Mutations in a nanobody directed at a Corynebacterium DNA repair methyltransferase

The starting design was a nanobody that set all three of its CDR loops against a patch of helices and loops on methylated-DNA--protein-cysteine methyltransferase from Corynebacterium. All structures and binding outcomes here were predicted by computer, and none was measured in an experiment.

Target sequence: MTPSFSGHAGAAPAVEELVALIPAGNVTTYGEVATVVGTGARYVGTVMRQSSGLPWWRVVRANGASHDADRARAHWQAEGIAFRGGRADLKRCGLDREDLRHLLAGQA

Starting nanobody: QVQLQESGGGLVQPGGSLRLSCAASGFTVNDYPMSWVRQAPGEGREWVSRILPGIDIAYYADSVKGRFTIARDNVKNTLYLLMDSLKSDDTAVYYCARSPYDAGSRDSATYWGQGTQVTVSS

Modelled complex:
Amino acid sequence: MTPSFSGHAGAAPAVEELVALIPAGNVTTYGEVATVVGTGARYVGTVMRQSSGLPWWRVVRANGASHDADRARAHWQAEGIAFRGGRADLKRCGLDREDLRHLLAGQA
Amino acid sequence: QVQLQESGGGLVQPGGSLRLSCAASGFTVNDYPMSWVRQAPGEGREWVSRILPGIDIAYYADSVKGRFTIARDNVKNTLYLLMDSLKSDDTAVYYCARSPYDAGSRDSATYWGQGTQVTVSS
Repeated sequence: MTPSFSGHAGAAPAVEELVALIPAGNVTTYGEVATVVGTGARYVGTVMRQSSGLPWWRVVRANGASHDADRARAHWQAEGIAFRGGRADLKRCGLDREDLRHLLAGQA
Repeated sequence: QVQLQESGGGLVQPGGSLRLSCAASGFTVNDYPMSWVRQAPGEGREWVSRILPGIDIAYYADSVKGRFTIARDNVKNTLYLLMDSLKSDDTAVYYCARSPYDAGSRDSATYWGQGTQVTVSS
């Protein structure tokens, strides 16, 4: 049932749609987004780095690091995202693939 | 000293209702993803419901959807499971769990309570 990814056509809108649904105060990882969308984690990172209107600070590496730690920290403080040593605390505020799939399913 | 203590179970007739409580200490319930899980005799544990940290977004297993509601009381630092329209298949020990993020395993670093028995019988 999980589609085999054979290209990037249409993947950016799917990544953008899912990331836009992540609630304030929560984070997920590139890998979890990639798994749900059916694309690669590296490509999700590219979309986040190139975004100007997405909450990119809510998508982090598996170790909780952001691609722009200083800017992310300000957003994390404003939203109440727990972090330590410049890394978001995935154990407290992390969403896994099942959480993300539910957010998508709730779109009507 | 993270502790979770479930209560509110009991014997109830089919169609009845119960409210389970999970009193938490050593952490703030609103800061973590929280779950209810149940285990019937001779069976594995079955995930029942989950609520996201810091927001009132919740999910339910198909077997309980529409009948059960998960909720938090941040003043009392307590998690609830409101169970309506109970069936004999709902008979189980119900556990409250703090289920942190773990892409690949839901059992890693999870804190559990001692459980509360729910028996649905005529």

Residues are numbered sequentially along each chain, not by an antibody scheme. In CDR1, D31 and Y32 lay against target R92, with D31 forming a salt bridge. In CDR2, L52 touched target L95 and D99, I55 and I57 met target P23, and I57 also reached target L103. Nanobody R50 paired with target D99, while Y59 rested on target D99 and H102. In CDR3, P100 touched target K91, R106 paired with target D96, and Y101 spread across target E32, L90, G94, L95 and D96.

The first mutant changed V to I at position 29 and L to P at position 52, and was predicted to be severely damaging. V29 had made no steady contact, whereas L52 had leaned on target L95 and D99. The mutant could not be placed reliably on the target. Proline has less reach than leucine and constrains the backbone, so it may have distorted CDR2, although the two mutations were not tested separately.

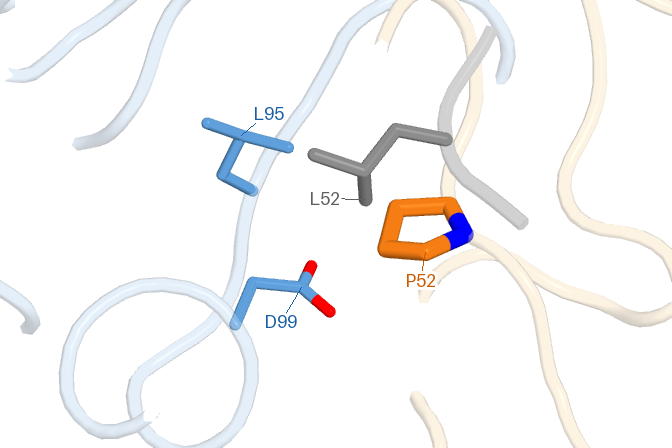
L to P at position 52 beside target L95 and D99, with the old side chain in gray, the new one in orange and target residues in blue. In every panel, a dashed line is a polar contact in that particular model; the description keeps to bonds found in a majority of the models.

Changing Y to H at position 59 was predicted to weaken binding. The tyrosine had hydrogen bonded to the backbone of target D99 and lain against that residue and target H102. With histidine, no dependable binding position emerged. The smaller ring may have offered too little support in this particular design.

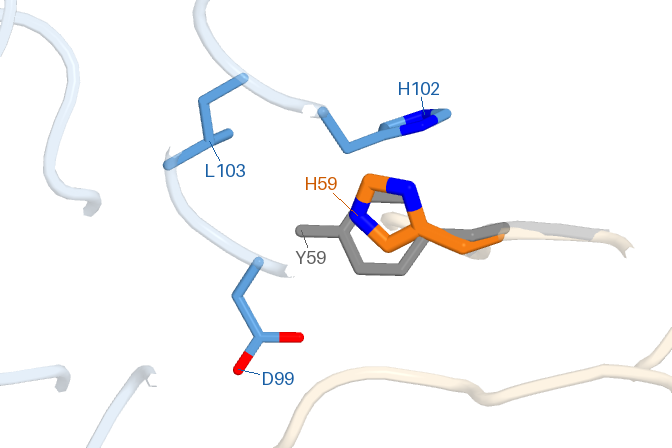
Y to H at position 59, overlaid on the earlier design's pose, with target D99, H102 and L103.

A mutant with P to Y at position 100 and Y to L at position 101 ranked far lower than the start. P100 had touched target K91, and Y101 had covered a broad surface that included target L90 and L95. How the mutant sat was uncertain. Leucine probably could not replace the wide aromatic face, but the added bulk at position 100 may also have contributed.

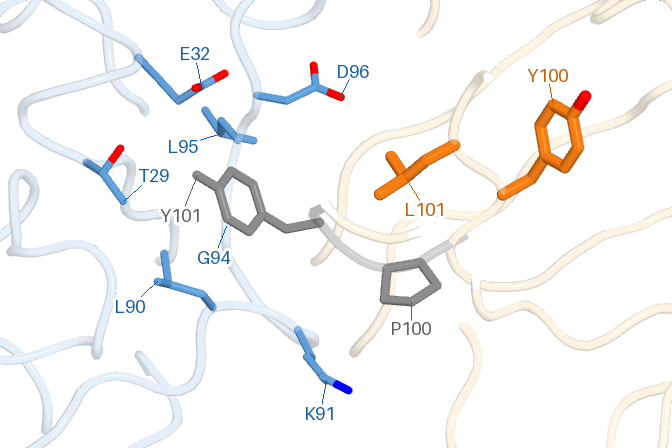
P to Y at position 100 and Y to L at position 101, overlaid on the earlier design's pose, with target E32, L90, K91, L95 and D96.

Combining Y to S at position 32 with A to T at position 58 was predicted to weaken binding greatly. Y32 had rested against target R92, while A58 had only grazed target H102. The model found no convincing arrangement for this complex. An aromatic ring is a good partner for arginine, so its removal was a plausible cause, though the threonine could not be excluded.

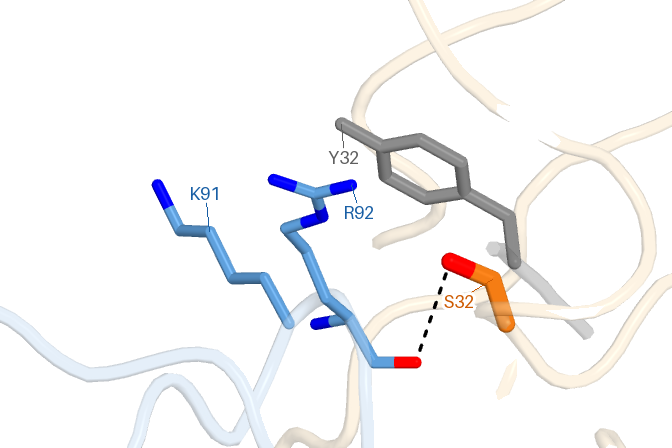
Y to S at position 32, near target K91 and R92.

Mutation of P to R at position 53 was predicted to be highly advantageous, and this mutant became the current lead. The CDR2 proline had made only glancing contact with target N26, R92 and C93. Arginine hydrogen bonded to the backbone of target G25 and G80 and settled against target R92 and C93, while its own backbone bonded to target N26. In CDR1, Y32 gained a hydrogen bond to target R92, and D31 lost its salt bridge and packing there. Arginine's long reach and flat, hydrogen-donating tip apparently fitted well enough to outweigh the nearby positive charge of target R92.

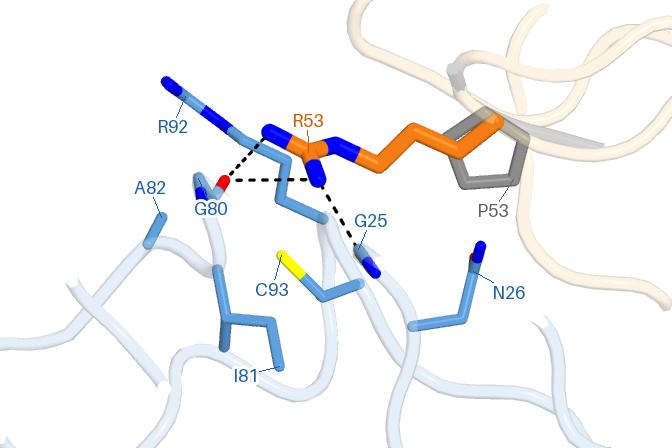
P to R at position 53, among target G25, N26, G80, R92 and C93.

The next mutant, D to L at position 31, ranked lower than the current lead. Both side chains only brushed target R92, so direct contacts did not explain the result. The aspartate may have supplied a longer-range attraction to that arginine.

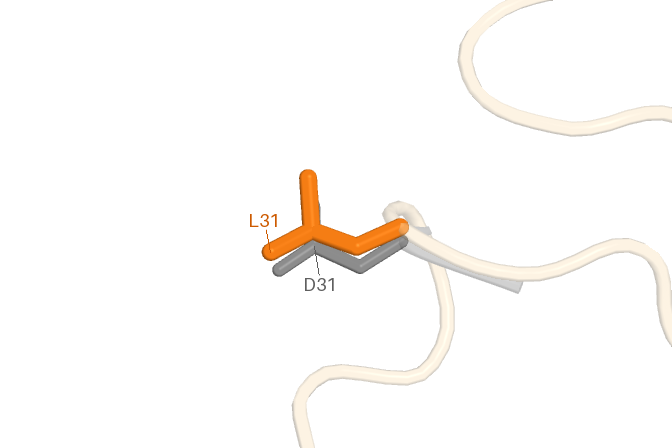
D to L at position 31, with no target residue close enough to be drawn.

Changing R to K at position 53 was predicted to be very damaging. Lysine kept the positive charge, the hydrogen bonds to target G25, N26 and G80, and the contact with target C93, but no longer lay against target R92. This was a small difference for so large a drop. It suggested that the shape of arginine's broad guanidinium group mattered, beyond its charge and its bonding partners.

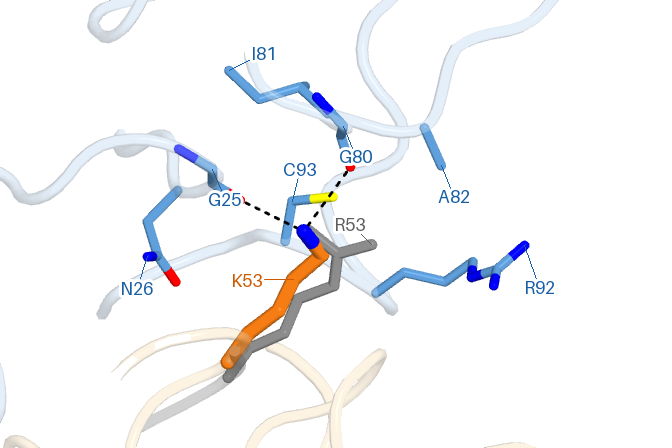
R to K at position 53, with target G25, N26, G80, R92 and C93.

Together, P to K at position 33 and P to I at position 100 were predicted to strengthen binding, and both joined R53 in the current lead. P33 had scarcely reached target R92, whereas K33 formed a salt bridge with target D99 and a hydrogen bond to the backbone of target G94. I100 sat against target K91, which the proline by then only skimmed. Nanobody R50 gained a salt bridge with target D96, and Y101 gained a hydrogen bond to target E32 and a backbone-to-backbone bond with target K91. Y32 lost its hydrogen bond to target R92, and L52 its contact with target D99. Better charge pairing, fuller packing or both could have produced the gain.

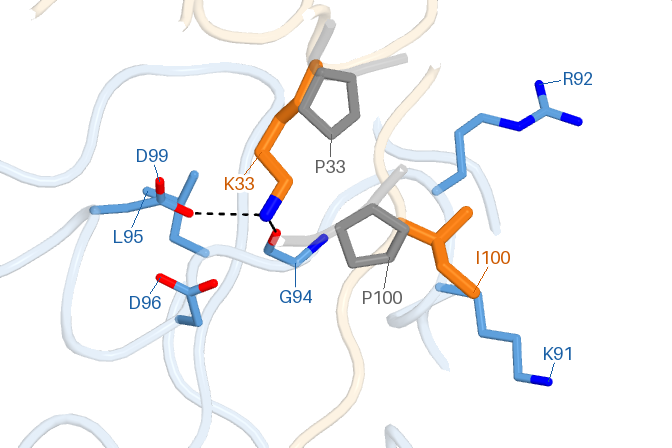
P to K at position 33 and P to I at position 100, with target K91, R92, G94, D96 and D99.

With R to N at position 53, the design ranked far lower. Asparagine preserved the bonds to target G25 and N26 but lost those contacts that arginine had made with target G80, R92 and C93, presumably because it was too short. Although D31 regained its salt bridge to target R92, nanobody R50 lost its pairing with target D96, I57 its contact with target L103, and Y101 its hydrogen bond to target E32.

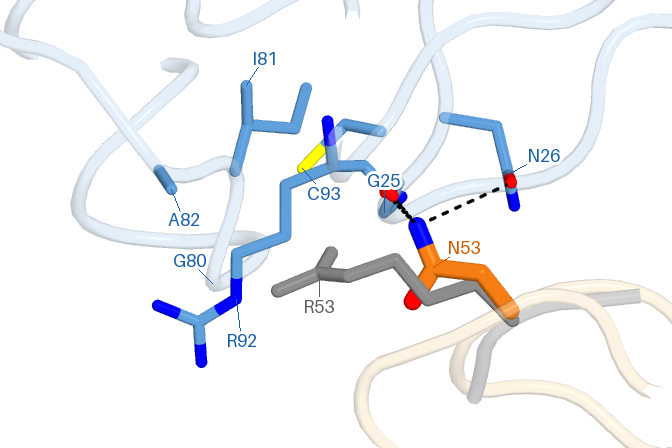
R to N at position 53, with target G25, N26, G80, R92 and C93.

A large loss of binding was predicted for R to L at position 53. Leucine touched target C93 but made none of arginine's hydrogen bonds, and nanobody I57 again slipped off target L103. A purely hydrophobic side chain seemed poorly suited to a site lined with polar backbone groups.

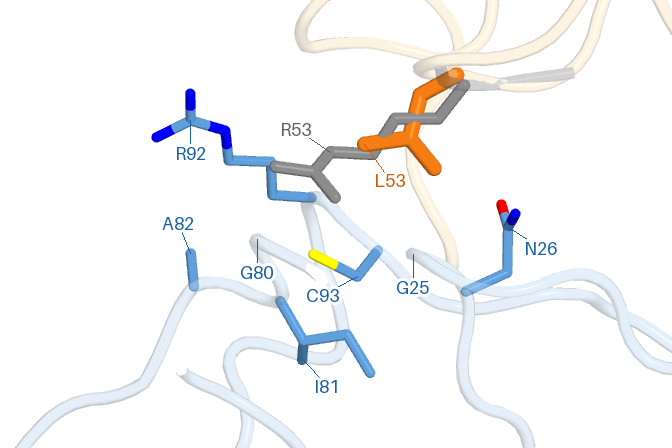
R to L at position 53, with target G25, N26, G80, R92 and C93.

The mutant carrying Y to K at position 32 and A to G at position 103 was predicted to bind more weakly. Where the tyrosine had lain against target R92, lysine placed a second positive charge. Position 103 in CDR3 stayed marginal, grazing target E32 before and target E32 and R97 afterwards. D31 gained a salt bridge with target R92 and L52 a contact with target P23, but these did not compensate. Charge repulsion was a likely cost, and glycine may also have loosened the loop.

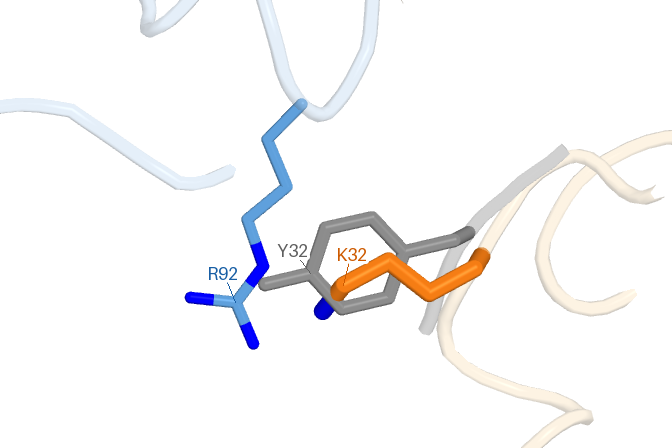
Y to K at position 32, beside target R92.

The pairing of I to V at position 57 with Y to H at position 59 was predicted to be tolerated, ranking about level with the current lead, which was retained. Valine gave up isoleucine's packing against target P23 and L103. Histidine kept the tyrosine's hydrogen bond to target D99 and its contact with target H102, and also met target E98. Elsewhere, the A58 backbone bonded to target H102, Y32 bonded to target R92, and L52 returned to target D99. Since the same histidine had lowered the rank of the starting design, its effect appeared to depend on the surrounding residues.

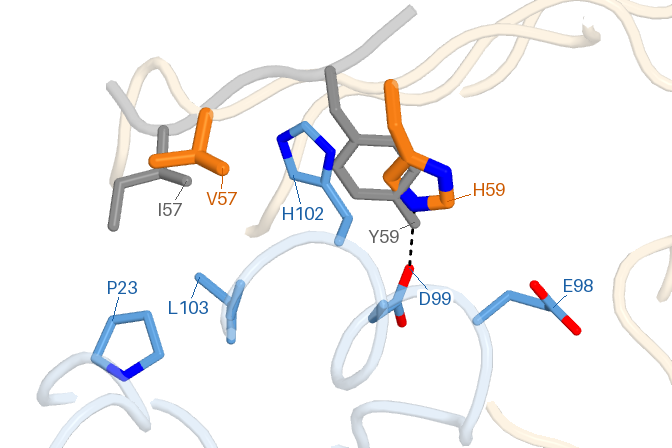
I to V at position 57 and Y to H at position 59, with target P23, E98, D99, H102 and L103.

Changing R to T at position 53 along with Y to A at position 59 was predicted to be severely damaging. Threonine kept the backbone bond to target N26 and bonded to the backbone of target R92, but lost the bonds to target G25 and G80. Alanine still touched target H102 but no longer engaged target D99. Nanobody Y101 also lost its hydrogen bonds to target E32 and K91, while D31 gained a salt bridge to target R92. Either shortened side chain could have contributed.

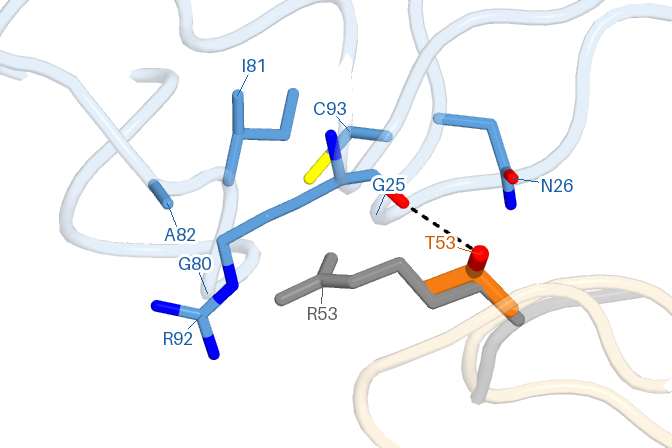
R to T at position 53, with target G25, N26, G80, R92 and C93.

A mutant with R to Y at position 53 and I to L at position 100 ranked lower. Tyrosine filled much of arginine's site, lying against target G25, N26, R92 and C93 and keeping the bonds to target N26 and G80, though not to G25. L100 made only light contact with target K91 and D96. Nanobody I55 and I57 lost contact with target P23 and L103, respectively, and Y101 lost its bond to target E32, while D31 paired with target R92. The drop was smaller than for the other replacements of R53, hinting that a long, flat side chain with a polar tip was a partial substitute, although the second mutation clouded the comparison.

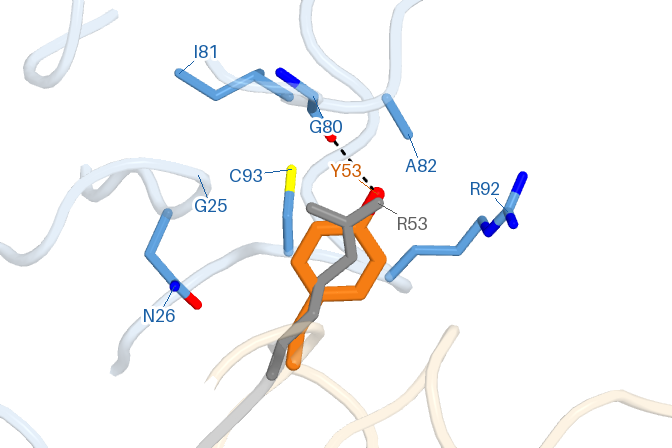
R to Y at position 53, with target G25, N26, G80, R92 and C93.

Weaker binding was predicted for Y to D at position 32 combined with I to M at position 57. Aspartate traded the ring's packing for a salt bridge with target R92, and methionine kept target L103 but lost target P23. Target R92 now lay near the like-charged nanobody R98 and no longer against nanobody R53, and Y101 lost a contact with target T29. The new salt bridge evidently did not make up for these combined changes.

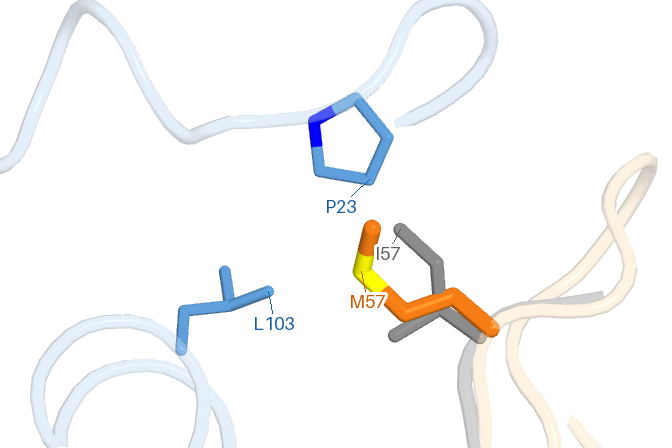
I to M at position 57, with target P23 and L103.

Changing I to T at position 55 and T to D at position 110 was predicted to be advantageous, and both mutations were kept. Threonine rested on target P23 as isoleucine had. In CDR3, T110 had made no steady contact, while D110 came just within reach of target K91. Nanobody L52 also regained its contact with target D99. These modest differences did not clearly explain the gain, though attraction to the target lysine or less exposed hydrophobic surface at position 55 may have helped.

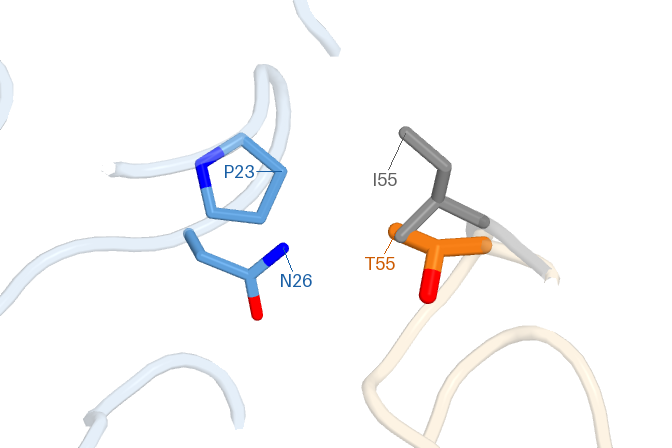
I to T at position 55, near target P23 and N26.

This mutant was the best of the series and ranked far higher than the start, from which it differed by K33, R53, T55, I100 and D110.

Final nanobody: QVQLQESGGGLVQPGGSLRLSCAASGFTVNDYKMSWVRQAPGEGREWVSRILRGTDIAYYADSVKGRFTIARDNVKNTLYLLMDSLKSDDTAVYYCARSIYDAGSRDSADYWGQGTQVTVSS

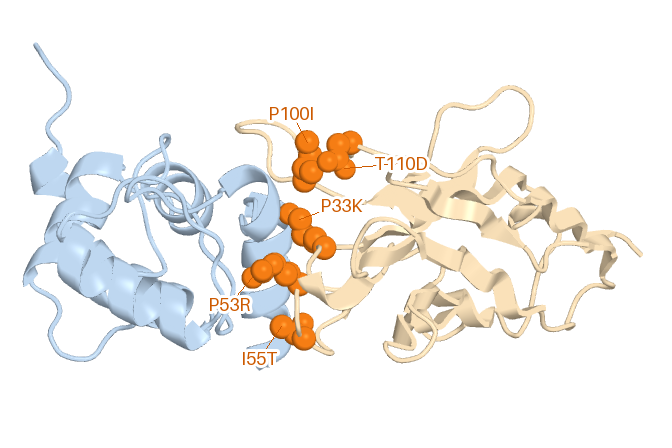
The final complex, with the target in pale blue, the nanobody in pale orange and side chains that differ from the start as orange spheres.

For this target, the predictions most clearly favored arginine at nanobody position 53, reaching the backbone of target G25 and G80. They favored basic residues at positions 33 and 50, facing target D96 and D99, and an aspartate at 31 and an aromatic ring at 32 beside target R92. Y101 supplied the broadest contact, supported by L52 on target L95, I57 on target P23 and L103, I100 on target K91, and a hydrogen-bonding ring at 59 against target D99 and H102. K33 with I100, and T55 with D110, were supported only as pairs. The predictions argued against replacing R53, even with lysine, and against leucine at 31. On the less direct evidence of double mutants, they also disfavored proline at 52, a small or charged residue at 32, and loss of the ring at 101.